Reading an antibody interface on general stress protein CsbD

The surface covered here belongs to general stress protein CsbD from Celeribacter. It is a largely polar patch, formed by the helix near the N-terminus, a loop and parts of later helices, and it mixes acidic and basic side chains. The binder is an antibody Fv.

Target sequence: MRWSSIEDKWFRFKSKAKQEWGALSDAQLDEIAGDRDRLEREIAATYGKTPDEVRFDVSSWKERVAVA

Starting binder: VH: EVQLVESGGGLVQPGGSLRLSCAASGFTFSSYYIHWVRQSPGKGLEWVARIRAASNSKRYADSVKGRFTISADTSKNTAYLQMNSLRAEDTAIYYCSRSLSSIGNYFDYWGQGTLVTVSS VL: DIQMTQSPILLSASVGDRVTITCRASQDIEDDLAWYQQRTNGSPRLLIYSASTLQSGVPSRFSGSRSGTDFTLTISSLQPEDEADYYCQQDHNSLLTFGAGTKVEIK

Every structure and outcome here is computed, and none comes from an experiment. Binder residues carry H: for heavy chain or L: for light chain, target residues have no prefix, and numbering is sequential along each chain.

H:Y33F, H:S101N, L:H92Y and L:S94Y together likely make a much poorer binder than the starting design. Originally, H:Tyr33 and H:Ser101 hydrogen-bond to Asp8, H:Ser101 also holds Ser4 and Ser5, L:His92 bonds to Arg36, and L:Ser94 to Glu7. Larger residues may crowd the two serine sites, but the variant cannot be placed reliably, so no single change can be blamed.

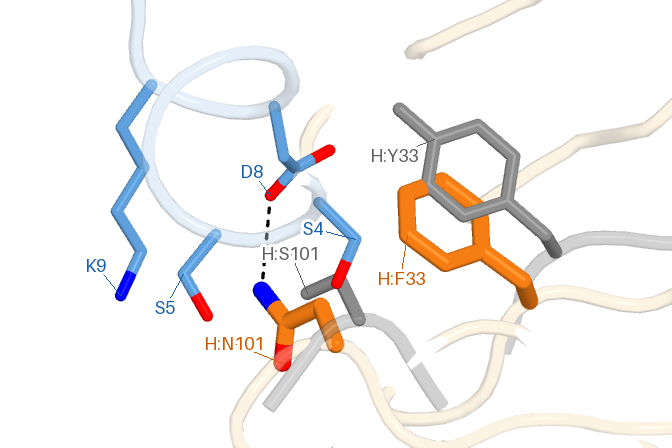
H:S101N and H:Y33F near Ser4, Ser5, Asp8 and Lys9, with old side chains gray, new ones orange and target residues blue. These views use one predicted model apiece and draw its polar contacts as dashes; some don't hold up in repeat predictions, and the text doesn't count them.

Predicted affinity after H:S102F, H:Y106R and L:S50D stands far below that of the starting design. Both serines only graze the target near Arg2, while H:Tyr106 hydrogen-bonds to it. An arginine there could repel Arg2, though no dependable structure emerges to show this.

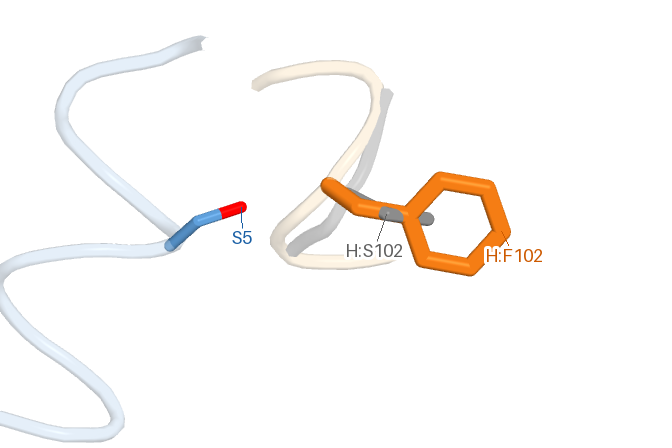
H:S102F beside Ser5.

If H:Y106E is introduced alone, the computed verdict is severe impairment. Glutamate might seem a natural partner for Arg2, yet the binding arrangement becomes uncertain. Since neither charge has worked here, the tyrosine ring may matter, perhaps by supporting the CDR-H3 loop.

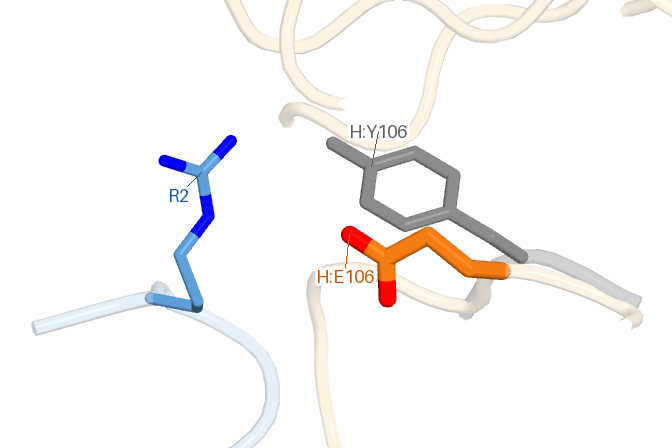
H:Y106E near Arg2, overlaid on the earlier design's pose.

Should the binder carry L:N93K, its affinity is expected to fall. In CDR-L3, L:Asn93 rests against Asp37 and hydrogen-bonds to it. Lysine forms a salt bridge instead, but also brings positive charge close to Arg55. That repulsion may outweigh the new pairing, so check a charge against all its neighbors.

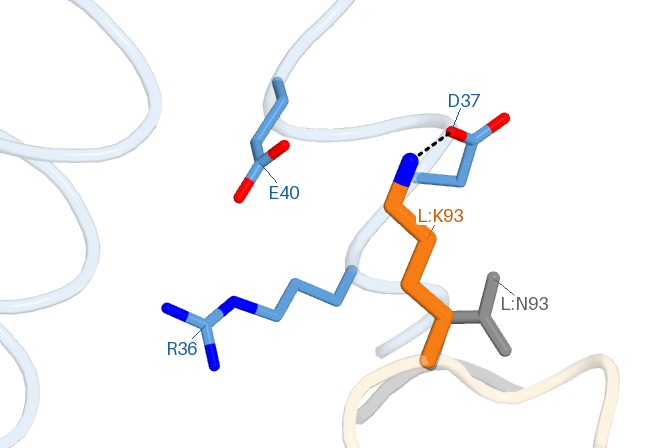
L:N93K with Arg36, Asp37 and Glu40.

Consider H:Y33V, which tends to leave predicted binding about where it is. Valine in CDR-H1 gives up tyrosine's hydrogen bond and packing with Asp8, while H:Arg59 gains packing against Glu7. The tyrosine seems dispensable, possibly because other residues also hold Asp8. The starting design remains the best design so far.

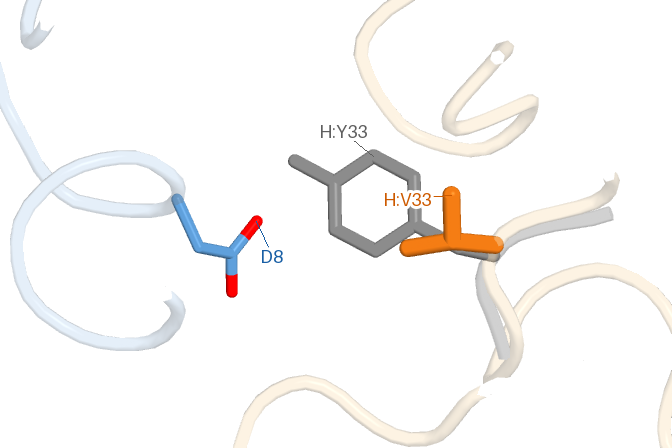
H:Y33V beside Asp8.

For the variant with H:R50L, L:D32L, L:S50E and L:S94L, modelled binding strength shrinks sharply. Leucines replace H:Arg50 and L:Ser94, which engage Glu7, and L:Asp32, which pairs with Arg2. The complex is too uncertain to inspect, but leaving charged groups without polar partners is a plausible cost that the added glutamate does not repay.

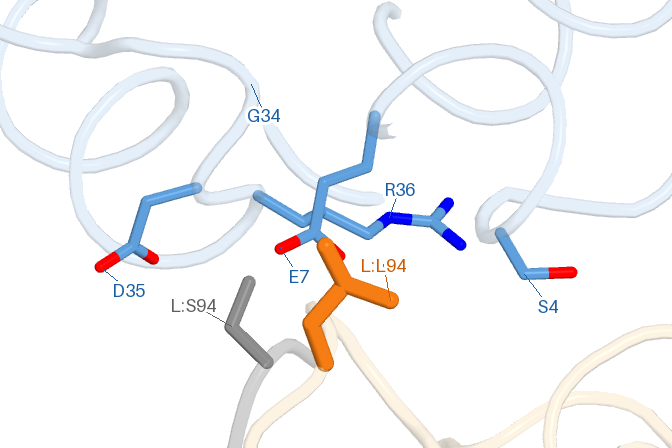
L:S94L with Ser4, Glu7, Gly34, Asp35 and Arg36, overlaid on the earlier design's pose.

H:R50P, H:S57L, H:G104P and L:N93S likely give a far weaker binder than the best design so far. They remove the H:Arg50 salt bridge to Glu7 and the asparagine facing Asp37, while H:Ser57 and H:Gly104 had only marginal contact. The prolines could also distort the backbone, although no trustworthy pose is available to separate these effects.

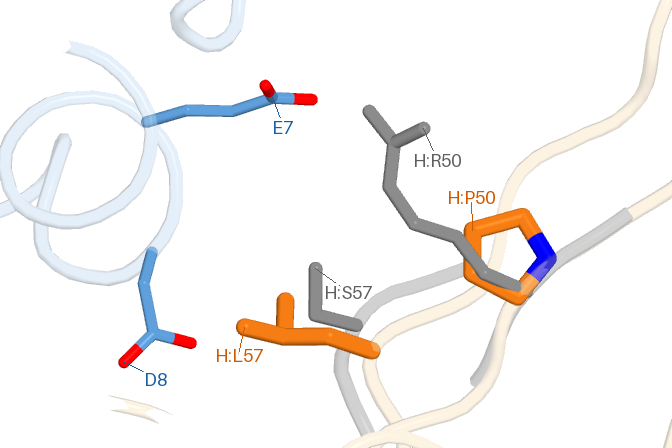
H:S57L and H:R50P near Glu7 and Asp8, overlaid on the earlier design's pose.

Expected affinity after H:R52F, H:S55E and L:E30D sits well below that of the best design so far. Asp8 loses its salt-bridge partner H:Arg52, and its hydrogen-bond partner H:Ser55 becomes a like charge. L:Glu30 reaches Arg36, Ser59 and Lys62, which a shorter aspartate may struggle to do. These remain inferences, as the variant finds no convincing placement.

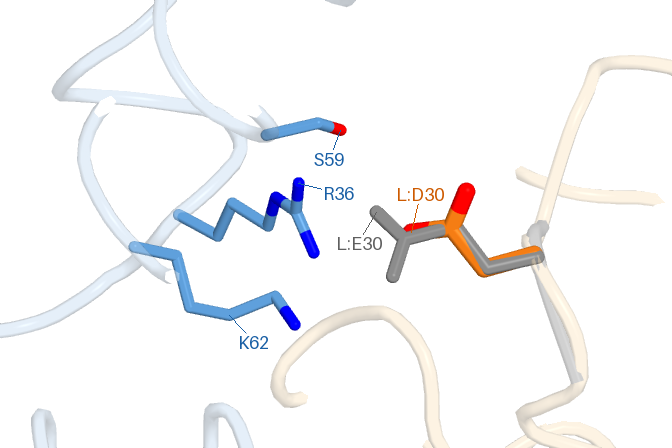
L:E30D with Arg36, Ser59 and Lys62, overlaid on the earlier design's pose.

With H:S57T, H:I103F, H:N105Y and L:H92N, the prediction is impairment. H:Thr57 remains peripheral, H:Phe103 makes a backbone hydrogen bond to Arg2, and H:Tyr105 lies against Ser4 and Glu7, bonding to the latter. L:Asn92 bonds to Arg36 and Arg55, but histidine's packing on Arg36 disappears, as does the hold of L:Gln27 on Arg55. Those losses may matter more than the added hydrogen bonds.

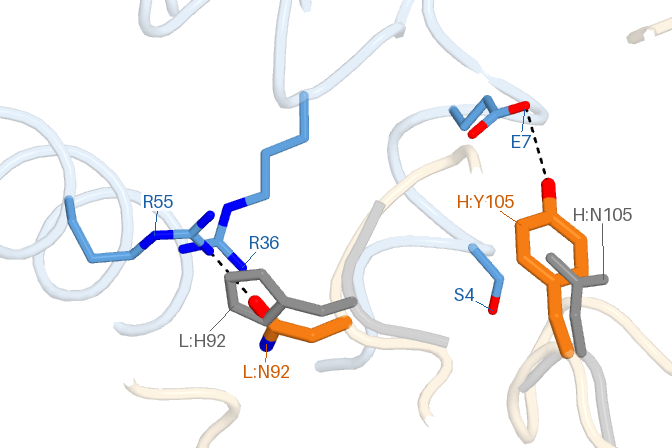
L:H92N and H:N105Y with Ser4, Glu7, Arg36 and Arg55.

Should the binder carry H:Y33R, H:S102D and L:H92Y, its predicted affinity rises. Where tyrosine reached only Asp8, H:Arg33 forms salt bridges with both Glu7 and Asp8, packs against Ser4 and bonds to its backbone. H:Asp102 turns a glancing contact into a hydrogen bond with Ser5. L:Tyr92 keeps histidine's bonding and packing with Arg36 and extends both to Glu40, while H:Ser101 stops packing on Asp8. A long cation suits the adjacent acids, but credit belongs to the set, and all three changes are carried forward.

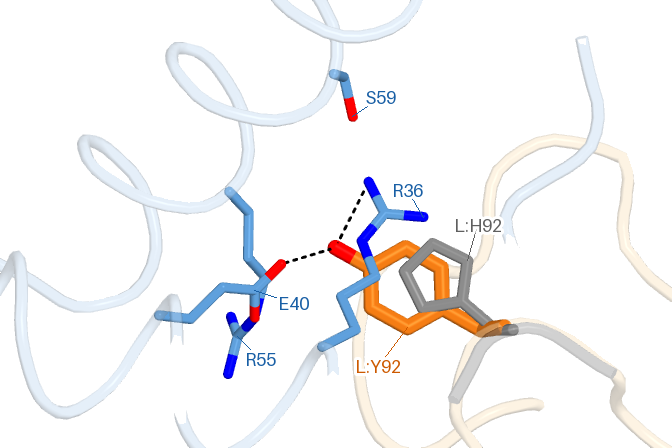
L:H92Y with Arg36, Glu40, Arg55 and Ser59.

Consider H:R59Q, H:I103L and L:N93D, which greatly worsen modelled binding relative to this new best design so far. H:Arg59 pairs with Glu7 and bonds to the Ala33 backbone, whereas H:Ile103 only brushes Arg2. Glutamine cannot keep the salt bridge, and L:Asp93 would face the like-charged Asp37. Either could hurt, but the resulting pose is unreliable.

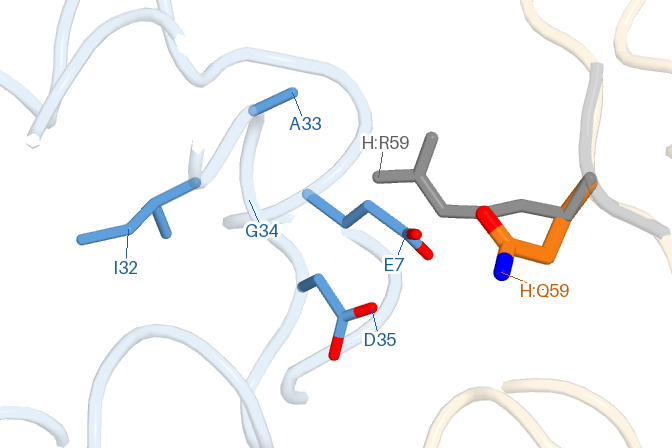
H:R59Q with Glu7, Ile32, Ala33, Gly34 and Asp35, overlaid on the earlier design's pose.

For the H:N105D variant, predicted binding strength grows. The asparagine in CDR-H3 hardly meets Ser4, and the aspartate sits near Glu7, a like charge, so its own contacts do not explain the gain. Elsewhere, salt bridges appear from H:Asp102 to Lys9 and from L:Asp91 to Arg2, while L:Tyr92 loses its packing on Glu40. The benefit may come indirectly from a shift in the loops. This change is kept.

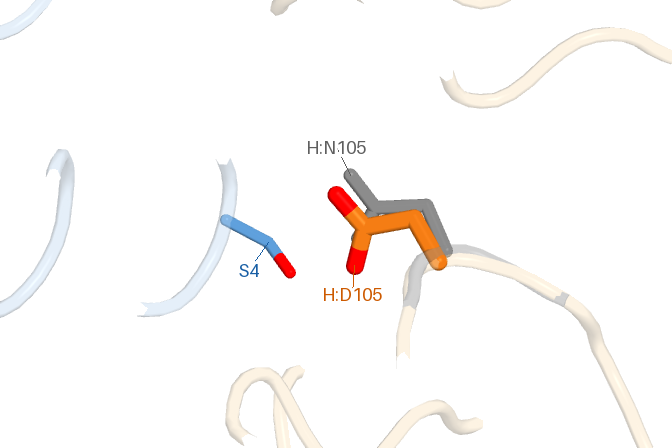
H:N105D beside Ser4.

H:R59D, H:D102G, H:D105E and L:S50D likely produce a far poorer binder than the best design so far. The first reverses a charge facing Glu7, and the second removes the side chain holding Ser5 and Lys9. The others lengthen the acid near Glu7 and replace a serine now bonded to Arg2. Repulsion and lost pairings are reasonable suspects, though the complex cannot be modelled with confidence.

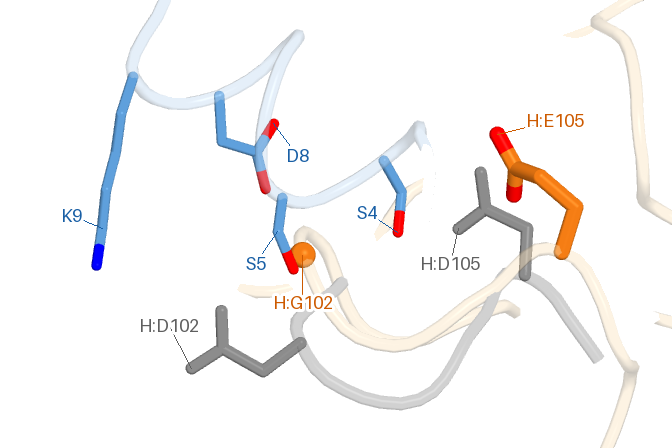
H:D102G and H:D105E with Ser4, Ser5, Asp8 and Lys9.

Computed affinity after H:D102Q, L:D32A, L:N93R and L:S94R lies far below that of the best design so far. The arginines trade hydrogen bonds for salt bridges, L:Arg93 with Asp37 and L:Arg94 with Asp35. However, H:Gln102 lets go of Ser5 and Lys9, L:Ala32 scarcely reaches Arg2, and L:Glu30 loses its bridge to Arg36. Although L:Asp31 picks up Arg2, the new pairings apparently cannot replace the established ones.

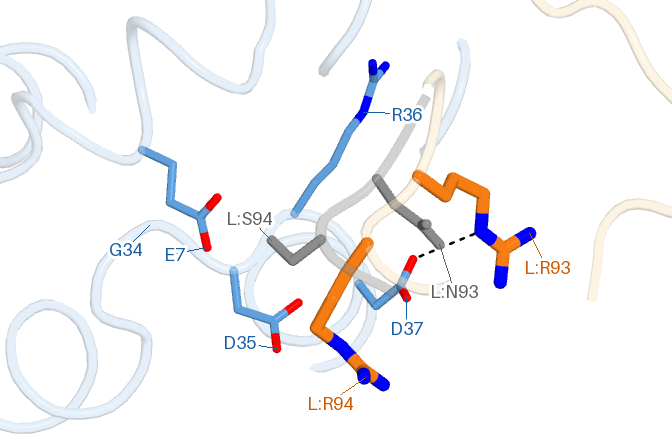
L:N93R and L:S94R with Glu7, Gly34, Asp35, Arg36 and Asp37.

If H:S30D, H:S31D, H:S55I and L:S50N are introduced, the predicted verdict is improvement. Neither CDR-H1 position makes lasting contact before or after. H:Ser55 has by now lost its bond to Asp8, and isoleucine restores contact by packing there. L:Asn50 preserves serine's hydrogen bond to Arg2, and L:Asp91 adds a backbone bond to that residue. Closer fit at these sites may explain the gain, but no change is isolated, and all four are retained.

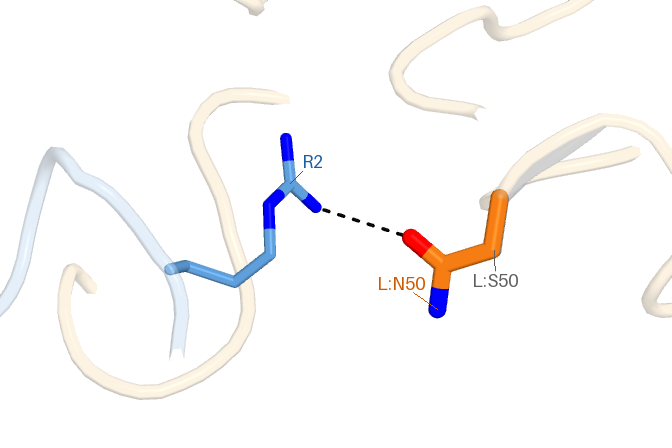
L:S50N beside Arg2.

Should the binder carry H:R33N, H:R52N and H:I103W, its affinity is expected to drop steeply. Both asparagines only skim Asp8, giving up the arginines' salt bridges, and H:Trp103 loses the backbone bond that isoleucine now makes to Arg2. H:Arg50 and H:Ser57 take up Asp8, but contacts with Ser4 and Ala33 are lost. Short, neutral side chains seem poor substitutes beside these acids.

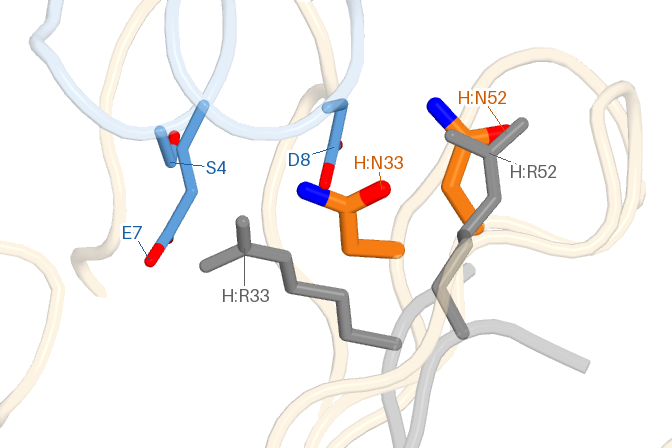
H:R33N and H:R52N with Ser4, Glu7 and Asp8.

The best design overall carries H:S30D, H:S31D, H:Y33R, H:S55I, H:S102D, H:N105D, L:S50N and L:H92Y. It is predicted to bind far better than the start, with a confidently modelled interface.

Final binder: VH: EVQLVESGGGLVQPGGSLRLSCAASGFTFDDYRIHWVRQSPGKGLEWVARIRAAINSKRYADSVKGRFTISADTSKNTAYLQMNSLRAEDTAIYYCSRSLSDIGDYFDYWGQGTLVTVSS VL: DIQMTQSPILLSASVGDRVTITCRASQDIEDDLAWYQQRTNGSPRLLIYNASTLQSGVPSRFSGSRSGTDFTLTISSLQPEDEADYYCQQDYNSLLTFGAGTKVEIK

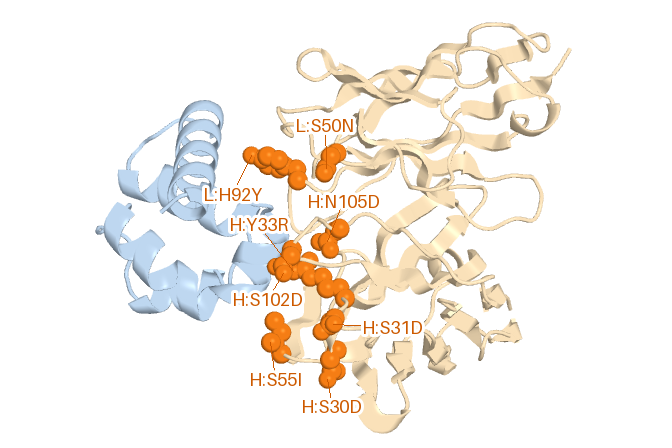
The whole final complex, with the target pale blue, the binder pale orange and side chains that differ from the start as orange spheres.

The predictions favor a binder that matches this target's charges locally. Glu7 and Asp8 call for long, positive side chains, supplied by H:Arg33, H:Arg50, H:Arg52 and H:Arg59, with H:Ile55 packing alongside. Small polar residues suit H:Ser101, against Ser4, Ser5 and Asp8, and L:Ser94, against Glu7. The basic residues call for acids: L:Asp32 and L:Asp91 for Arg2, H:Asp102 for Lys9, and L:Glu30 for Arg36 and Lys62. L:Tyr92 offers Arg36 a ring that both packs and bonds, neutral L:Asn50 and L:Asn93 serve Arg2 and Asp37, and H:Asp105 appears to help indirectly.

The clearest things to avoid, each tested alone, are glutamate in place of H:Tyr106 and lysine in place of L:Asn93. Grouped changes also argue against stripping the arginines around Glu7 and Asp8 or the acids facing Arg2 and Lys9. In these predictions, a new salt bridge is worth judging by its neighbors and by what it displaces.